# Fitting a minibinder to the loops and strands of ribosomal protein S24e

A surface that mixes opposite charges, aromatic rings and exposed backbone is chemically demanding: a binder must cover the nonpolar patches while replacing the hydrogen bonds that polar groups made with water. Such a site on 30S ribosomal protein S24e, from the DPANN group of archaea, was the target of a 68-residue minibinder with an N-terminal loop and two helices.

Target sequence: MTHKKGDKVFILSEDLSLEIIVSGIHNIGDRKEVELRVKTGEGDKERIETYALNYFGAEARITENVLVGLYTSPSGVDYHVGSNGVSLTYTAPRKYLILREKLYDKIMLERKLSHEKNL

Starting binder: MYYENDPLARLLRLLRGARIHRRYARREIRRSGGDPAVIRRFAAEARGIAAQLRDALRAYREDLRRRQ

Predicted starting complex, target first:
Amino acid sequence: MTHKKGDKVFILSEDLSLEIIVSGIHNIGDRKEVELRVKTGEGDKERIETYALNYFGAEARITENVLVGLYTSPSGVDYHVGSNGVSLTYTAPRKYLILREKLYDKIMLERKLSHEKNL
Amino acid sequence: MYYENDPLARLLRLLRGARIHRRYARREIRRSGGDPAVIRRFAAEARGIAAQLRDALRAYREDLRRRQ
């Protein structure tokens, strides 16, 4: 999945809701160094953790079941991503939804409207 | 989308990353004239990659047992 700085990715299951922000993309020589901010909870119980992906094939374990990693092409160069972008890989159980912000917002709106109609 | 739920695919990706890292580290250490800080940085990264490879191998072996 390709991203630019500021992009948000949401990971959802029945028991888990994560917001991942690509908070930094830096080009150091021939490689990218990426900062991630991961938000869990809401309001006063919101927690934010930061992760660095700063070498070829680097991974961050976000939860027991969720890994985020740098995509490394066979040549070490991702020609489809400019200097302002990065490709990430997501390792998670099939039951998890991995959503870009626009699709997440649509799904959350649909769930809210469905709940209100059932009452 | 680079969504991986196949332990073998993850292991092969990490092995590729390790190979590229070794080549890059060797080049950058040479360019630095053997700067101890540069060597320490790449050594720490190599230890991180080794830990990821051990975890990936464990996950792959577990998957093989489940497919029996």
């Amino acid at each position: 999945m390709t991203h630019k700085k500021g992009d948000k990715v949401f990971i959802l299951s029945e028991d888990l809701s994560l917001e991942i922000i690509v908070s930094g993309i830096h080009n150091i020589g021939d490689r990218k160094e990426v900062e991630l901010r991961v938000k869990t909870g809401e309001g006063d119980k919101e927690r934010i953790e930061t992760y660095a992906l700063n070498y070829f094939g680097a991974e961050a374990r976000i939860t027991e079941n969720v890994l985020v990693g740098l995509y490394t092409s066979p040549s070490g160069v991702d020609y489809h991503v400019g200097s302002n972008g990065v490709s990430l890989t997501y390792t998670a159980p099939r039951k998890y939804l991995i959503l870009r912000e626009k699709l997440y917002d649509k799904i959350m709106l649909e769930r809210k409207l469905s709940h209100e109609k059932n009452l | 989308m680079y969504y991986e739920n196949d332990p073998l695919a993850r292991l092969l990706r990490l092995l590729r990353g390790a190979r590229i890292h070794r080549r890059y580290a060797r080049r950058e250490i040479r360019r630095s004239g053997g700067d101890p800080a540069v060597i320490r940085r790449f050594a720490a990264e190599a230890r991180g990659i080794a830990a990821q490879l051990r975890d990936a191998l464990r996950a792959y072996r577990e998957d093989l047992r489940r497919r029996q």

All structures and binding effects were computed rather than measured, and may not hold in reality. Each variant was made from the best design so far and compared with it. Residues belong to the binder unless identified as the target's.

## The N-terminal loop and the helical face

Asn5Pro raised predicted affinity and was carried forward. Both asparagine and proline at this loop position rested against target Arg94, but their neighbours gained contacts. Tyr3 formed a hydrogen bond to the backbone of target Arg94, while Glu4 packed against target Thr89 and hydrogen-bonded to target Thr91. Proline restricts backbone rotation, so it may have held the loop in a shape suited to this surface.

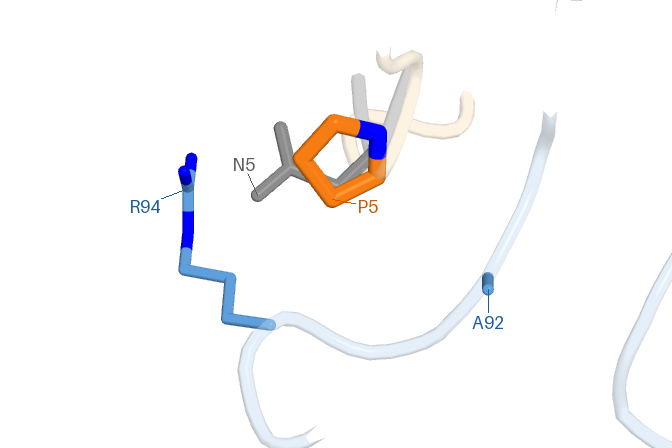
Asn5Pro beside target Ala92 and Arg94, with the old side chain in gray, the new one in orange and target residues in blue. Each close-up shows one of several predicted models, with close polar atoms joined by dashes; the description keeps to bonds found in a majority of the models.

Gly17Asn/Gln52Asp outperformed the best design so far by a wide margin in silico, and both changes were kept. In helix 1, Gly17 had only grazed target Phe56, whereas asparagine lay against target Phe56 and Thr72 and hydrogen-bonded to the latter. In helix 2, Asp52 retained hydrogen bonds to target Tyr55 and the target Glu59 backbone, but lost one to the target Gly57 backbone and brought a negative charge near that glutamate. Tyr24 and Arg41 also engaged target Asp30, while Glu4 gave up its recent gains. Filling the space at position 17 plausibly helped, although neither change was tested alone.

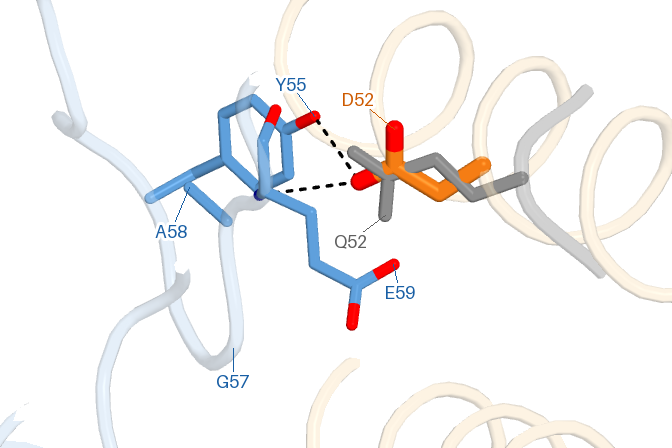
Gln52Asp with target Tyr55, Gly57, Ala58 and Glu59.

With Tyr3Phe/Glu45Trp, predicted affinity fell sharply. Phe3 still sat against target Ala92 and Ile98, but lacked the tyrosine's hydrogen bonds to the target backbone at Ala92, Pro93 and Arg94. In helix 2, Trp45 preserved the glutamate's contact with target Tyr55 and added one with target Arg31. Either the missing hydroxyl or the exchange of an acid for a bulky ring could have been responsible.

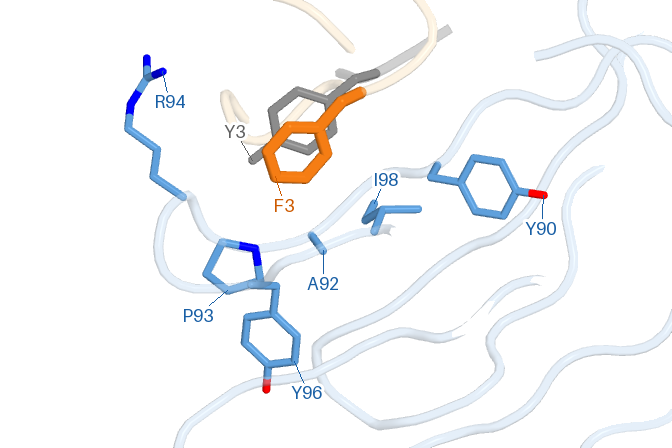
Tyr3Phe with target Tyr90, Ala92, Pro93, Arg94 and Ile98.

Glu4Trp/Pro5Arg was predicted to destabilize the complex severely. Glu4 had paired its backbone with that of target Tyr90, and Pro5 had leaned on target Arg94. The variant could not be placed reliably on the target, so its contacts were unknown. Adding two large side chains while removing the proline's constraint may have disturbed the loop.

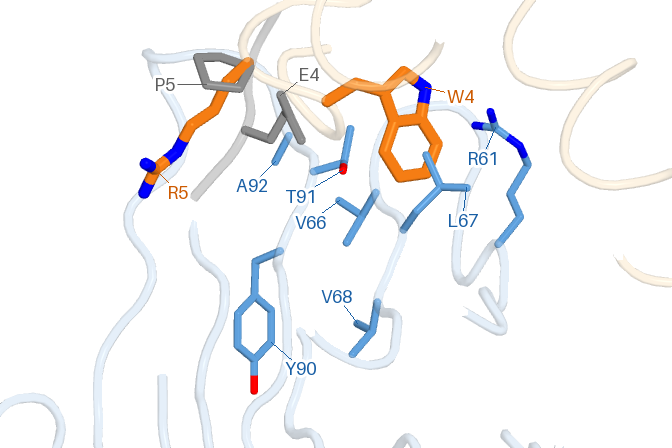
Glu4Trp/Pro5Arg laid onto the earlier design's pose, near target Arg61, Leu67, Tyr90, Thr91 and Ala92.

## The helices near target Phe56 and Glu59

Leu14Glu caused a large fall in predicted affinity. This helix 1 leucine had lain against target Glu59, and no dependable binding mode emerged for the variant. A carboxylate here would probably repel that glutamate, which was also the salt-bridge partner of Arg10 and Arg13.

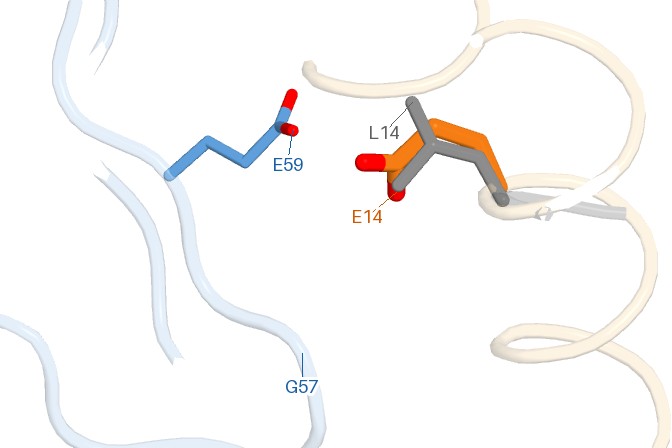
Leu14Glu overlaid on the earlier design's pose, with target Gly57 and Glu59.

Arg13Lys/Arg16His, also in helix 1, greatly underperformed in silico. Lys13 maintained the salt bridge to target Glu59. Arg16 had hydrogen-bonded to target Thr72 and Ser73 and packed against target Pro74, but the shorter histidine merely brushed that proline. Tyr2 also lost its backbone pairing with target Tyr90. The contacts suggested that lost reach at position 16 mattered more, though the changes were not separated.

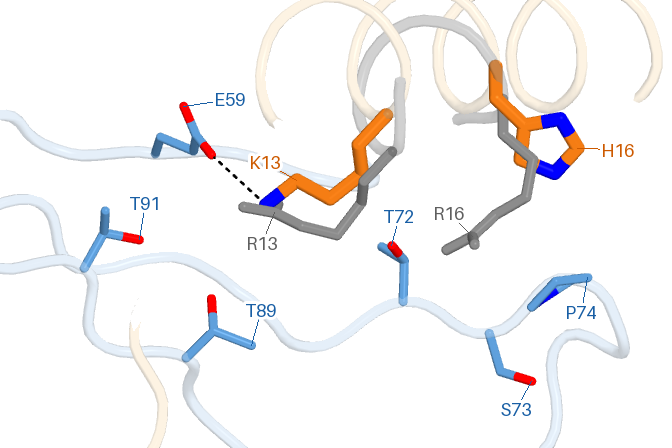
Arg13Lys/Arg16His with target Glu59, Thr72, Ser73 and Pro74.

Predicted affinity dropped steeply with Ile20Leu. Both isomers packed against target Phe56 from helix 1, so the contacts did not explain the result. The position of the side chain's branch may have mattered to the fit.

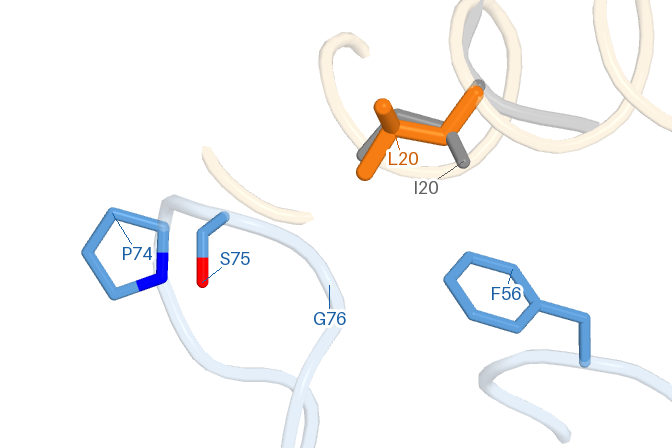
Ile20Leu with target Phe56, Pro74, Ser75 and Gly76.

His21Ser/Gly48Glu, one change in each helix, was predicted to be strongly destabilizing. Position 21 traded a marginal contact with target Tyr79 for one with target Phe56. Gly48 had made a backbone hydrogen bond to target Tyr55, whereas glutamate packed against that residue instead. Asn17 also lost its hold on target Thr72. A side chain at position 48 may have shifted the helices, but the serine could also have contributed.

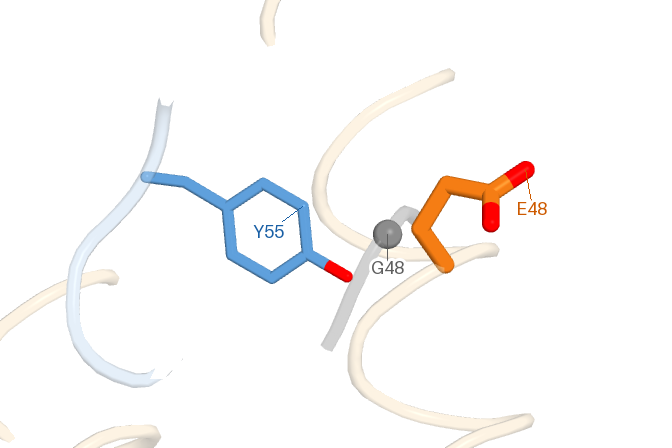
Gly48Glu beside target Tyr55.

## The N-terminus and the flank of helix 2

Met1Val lowered predicted affinity substantially. The binder's methionine had only skimmed target Tyr71 and Thr89, while valine settled against the target's own Met1. Tyr2 lost contact with target Tyr71, and Tyr3 with target Ala92. The cost therefore seemed to come from rearranging the loop.

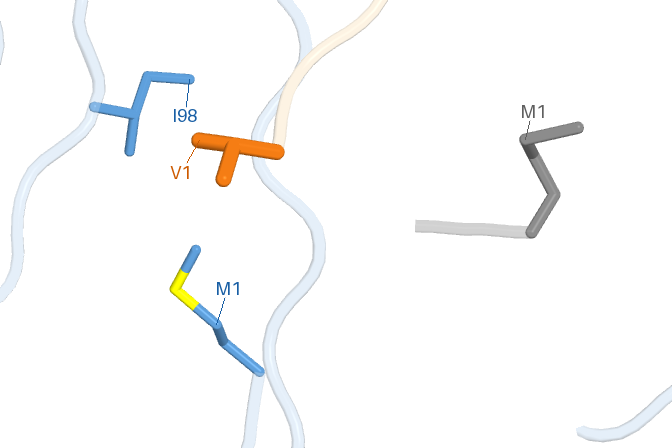
Met1Val with target Met1 and Ile98, the old binder laid onto the new pose.

Leu15Lys/Glu45Asp was predicted to stabilize the complex and became the best design so far. Neither residue at position 15, in helix 1, contacted the target consistently. Asp45 stayed against target Tyr55 and formed a salt bridge with target Arg31, which Glu45 had made in the starting design but since lost. The shorter acid may have placed its charge more favorably, although an indirect effect of the lysine could not be excluded.

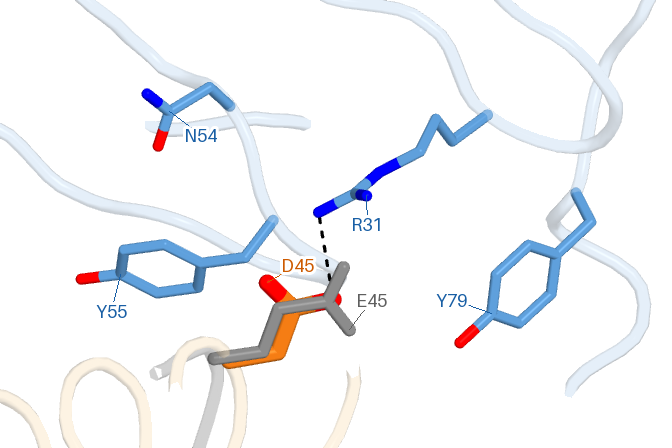
Glu45Asp with target Arg31, Asn54, Tyr55 and Tyr79.

## The target strand around Tyr90

Tyr3Asp/Asn17Arg underperformed heavily in silico. No trustworthy arrangement of the complex was obtained. The changes removed both the ring that lay on target Ala92 and Ile98 and the compact amide that fitted against target Phe56 and Thr72, possibly loosening two anchors at once.

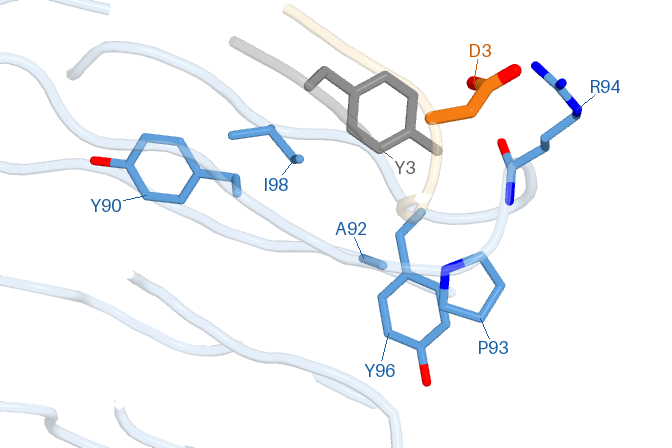
Tyr3Asp from the double variant, laid onto the earlier design's pose near target Ala92, Pro93, Arg94 and Ile98.

Tyr3Asp alone also sent predicted affinity far down. Aspartate made only a glancing contact with target Pro93, in place of the tyrosine's packing and hydrogen bonds, and both Tyr2 and Glu4 lost their backbone pairing with target Tyr90. The tyrosine thus appeared to position the surrounding loop. Because this change sufficed for a large loss, the effect of Asn17Arg remained unresolved.

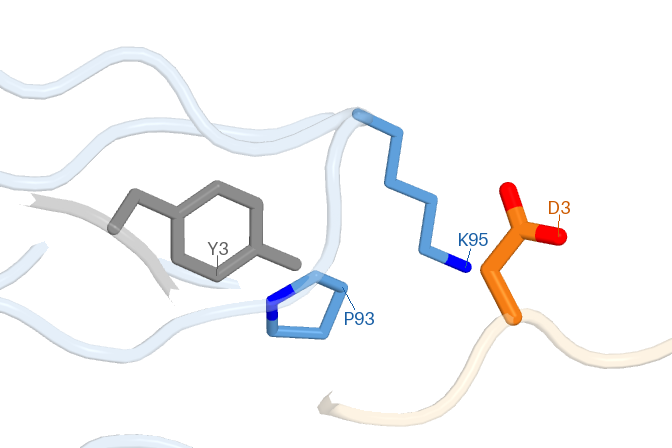
Tyr3Asp with target Pro93 and Lys95, the old binder laid onto the new pose.

Glu4Asp reduced predicted affinity, though less drastically. Asp4 scarcely reached target Thr91 and no longer paired with the backbone of target Tyr90. Tyr2 lost its pairing too, while the binder's Met1 formed backbone hydrogen bonds with target Leu88 and Tyr90. The loop apparently slipped along the strand, perhaps because aspartate is less suited to an extended backbone.

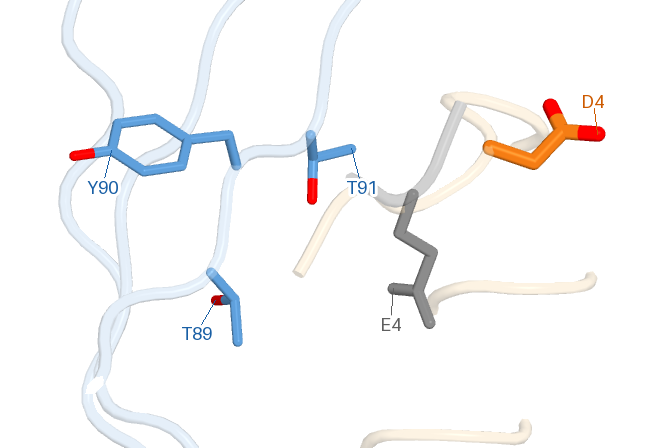
Glu4Asp with target Thr89, Tyr90 and Thr91.

For Glu4Gln/Arg41Phe, the predicted destabilization was large. Positions 2 and 4 again lost their pairing with target Tyr90, leaving glutamine in faint contact with target Thr91 and Ala92. In helix 2, Phe41 packed against target Ile28 and Arg31 but forfeited the arginine's salt bridge to target Asp30. Since neither aspartate nor glutamine preserved the pairing, both length and charge may have mattered at position 4, although the phenylalanine confounded this comparison.

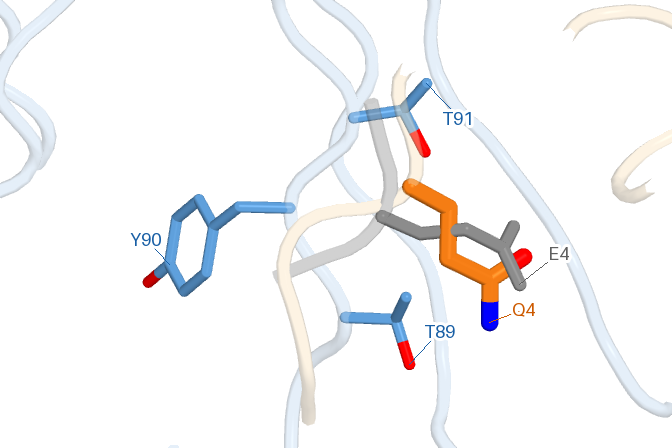
Glu4Gln with target Thr89, Tyr90 and Thr91.

## The face of helix 1

Tyr24His left predicted affinity essentially unchanged, and tyrosine was retained. Histidine reproduced the hydrogen bond to target Asp30 and the packing against target Asp30 and Tyr79, suggesting that either polar ring could serve here.

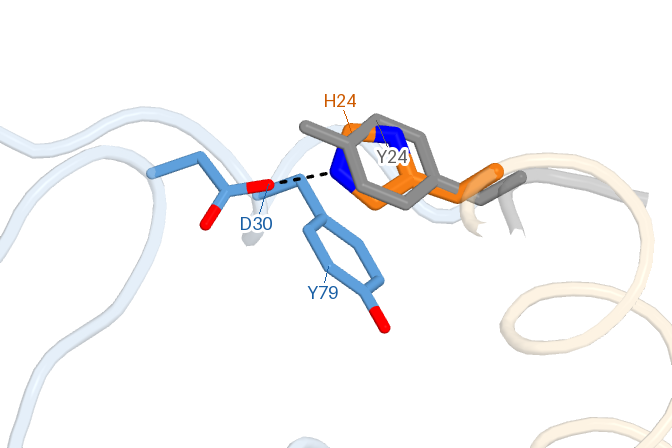
Tyr24His with target Asp30 and Tyr79.

Arg10Tyr/Asn17Met fell far short of the best design so far in silico. Arg10 had formed a salt bridge with target Glu59 and touched target Leu67, while Asn17 had hydrogen-bonded to target Thr72. The variant's placement was too uncertain to assign contacts. Loss of the positive charge, the amide or both offered a plausible explanation.

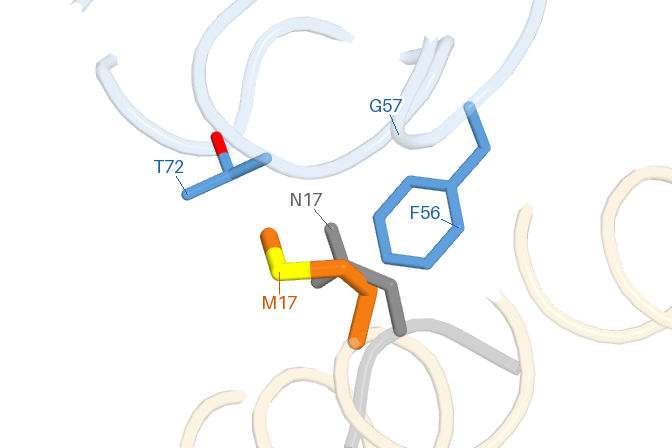
Asn17Met laid onto the earlier design's pose, with target Phe56, Gly57 and Thr72.

## The interface as a whole

The best design overall carried Asn5Pro/Leu15Lys/Gly17Asn/Glu45Asp/Gln52Asp. Its interface was modelled with confidence, and its predicted affinity was far above that of the starting binder.

Final binder: MYYEPDPLARLLRLKRNARIHRRYARREIRRSGGDPAVIRRFAADARGIAADLRDALRAYREDLRRRQ

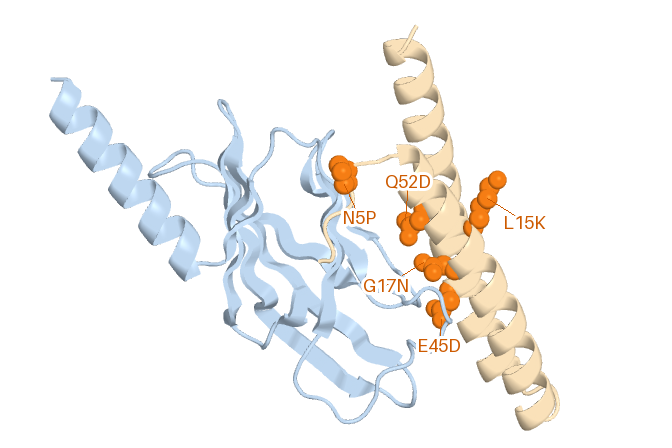
The final complex, with the target in pale blue, the binder in pale orange and side chains that differ from the start as orange spheres.

Along the target's Tyr90 strand, the predictions favored a loop paired through the backbones of Tyr2 and Glu4. That pairing appeared to depend on glutamate at position 4 and on tyrosine at position 3, which offered both packing and hydrogen bonds. Methionine was preferred to valine at position 1, and proline to asparagine at position 5.

On helix 1, they favored positive charges at positions 10 and 13 and leucine at 14 around target Glu59, a long arginine at 16, and asparagine at 17 with isoleucine at 20 against target Phe56. Position 24 accepted tyrosine or histidine. On helix 2, they favored Arg41 and Asp45 opposite target Asp30 and Arg31, with Gly48 and Asp52 hydrogen-bonding to target Tyr55. Among these helical positions, only 14, 20 and 24 were changed singly, so the other preferences were less certain.

The predictions argued against an acid at position 3 or 14, against disturbing the loop's alignment with the target strand, and against assuming that a similar side chain would do, as Ile20Leu and Glu4Asp illustrated.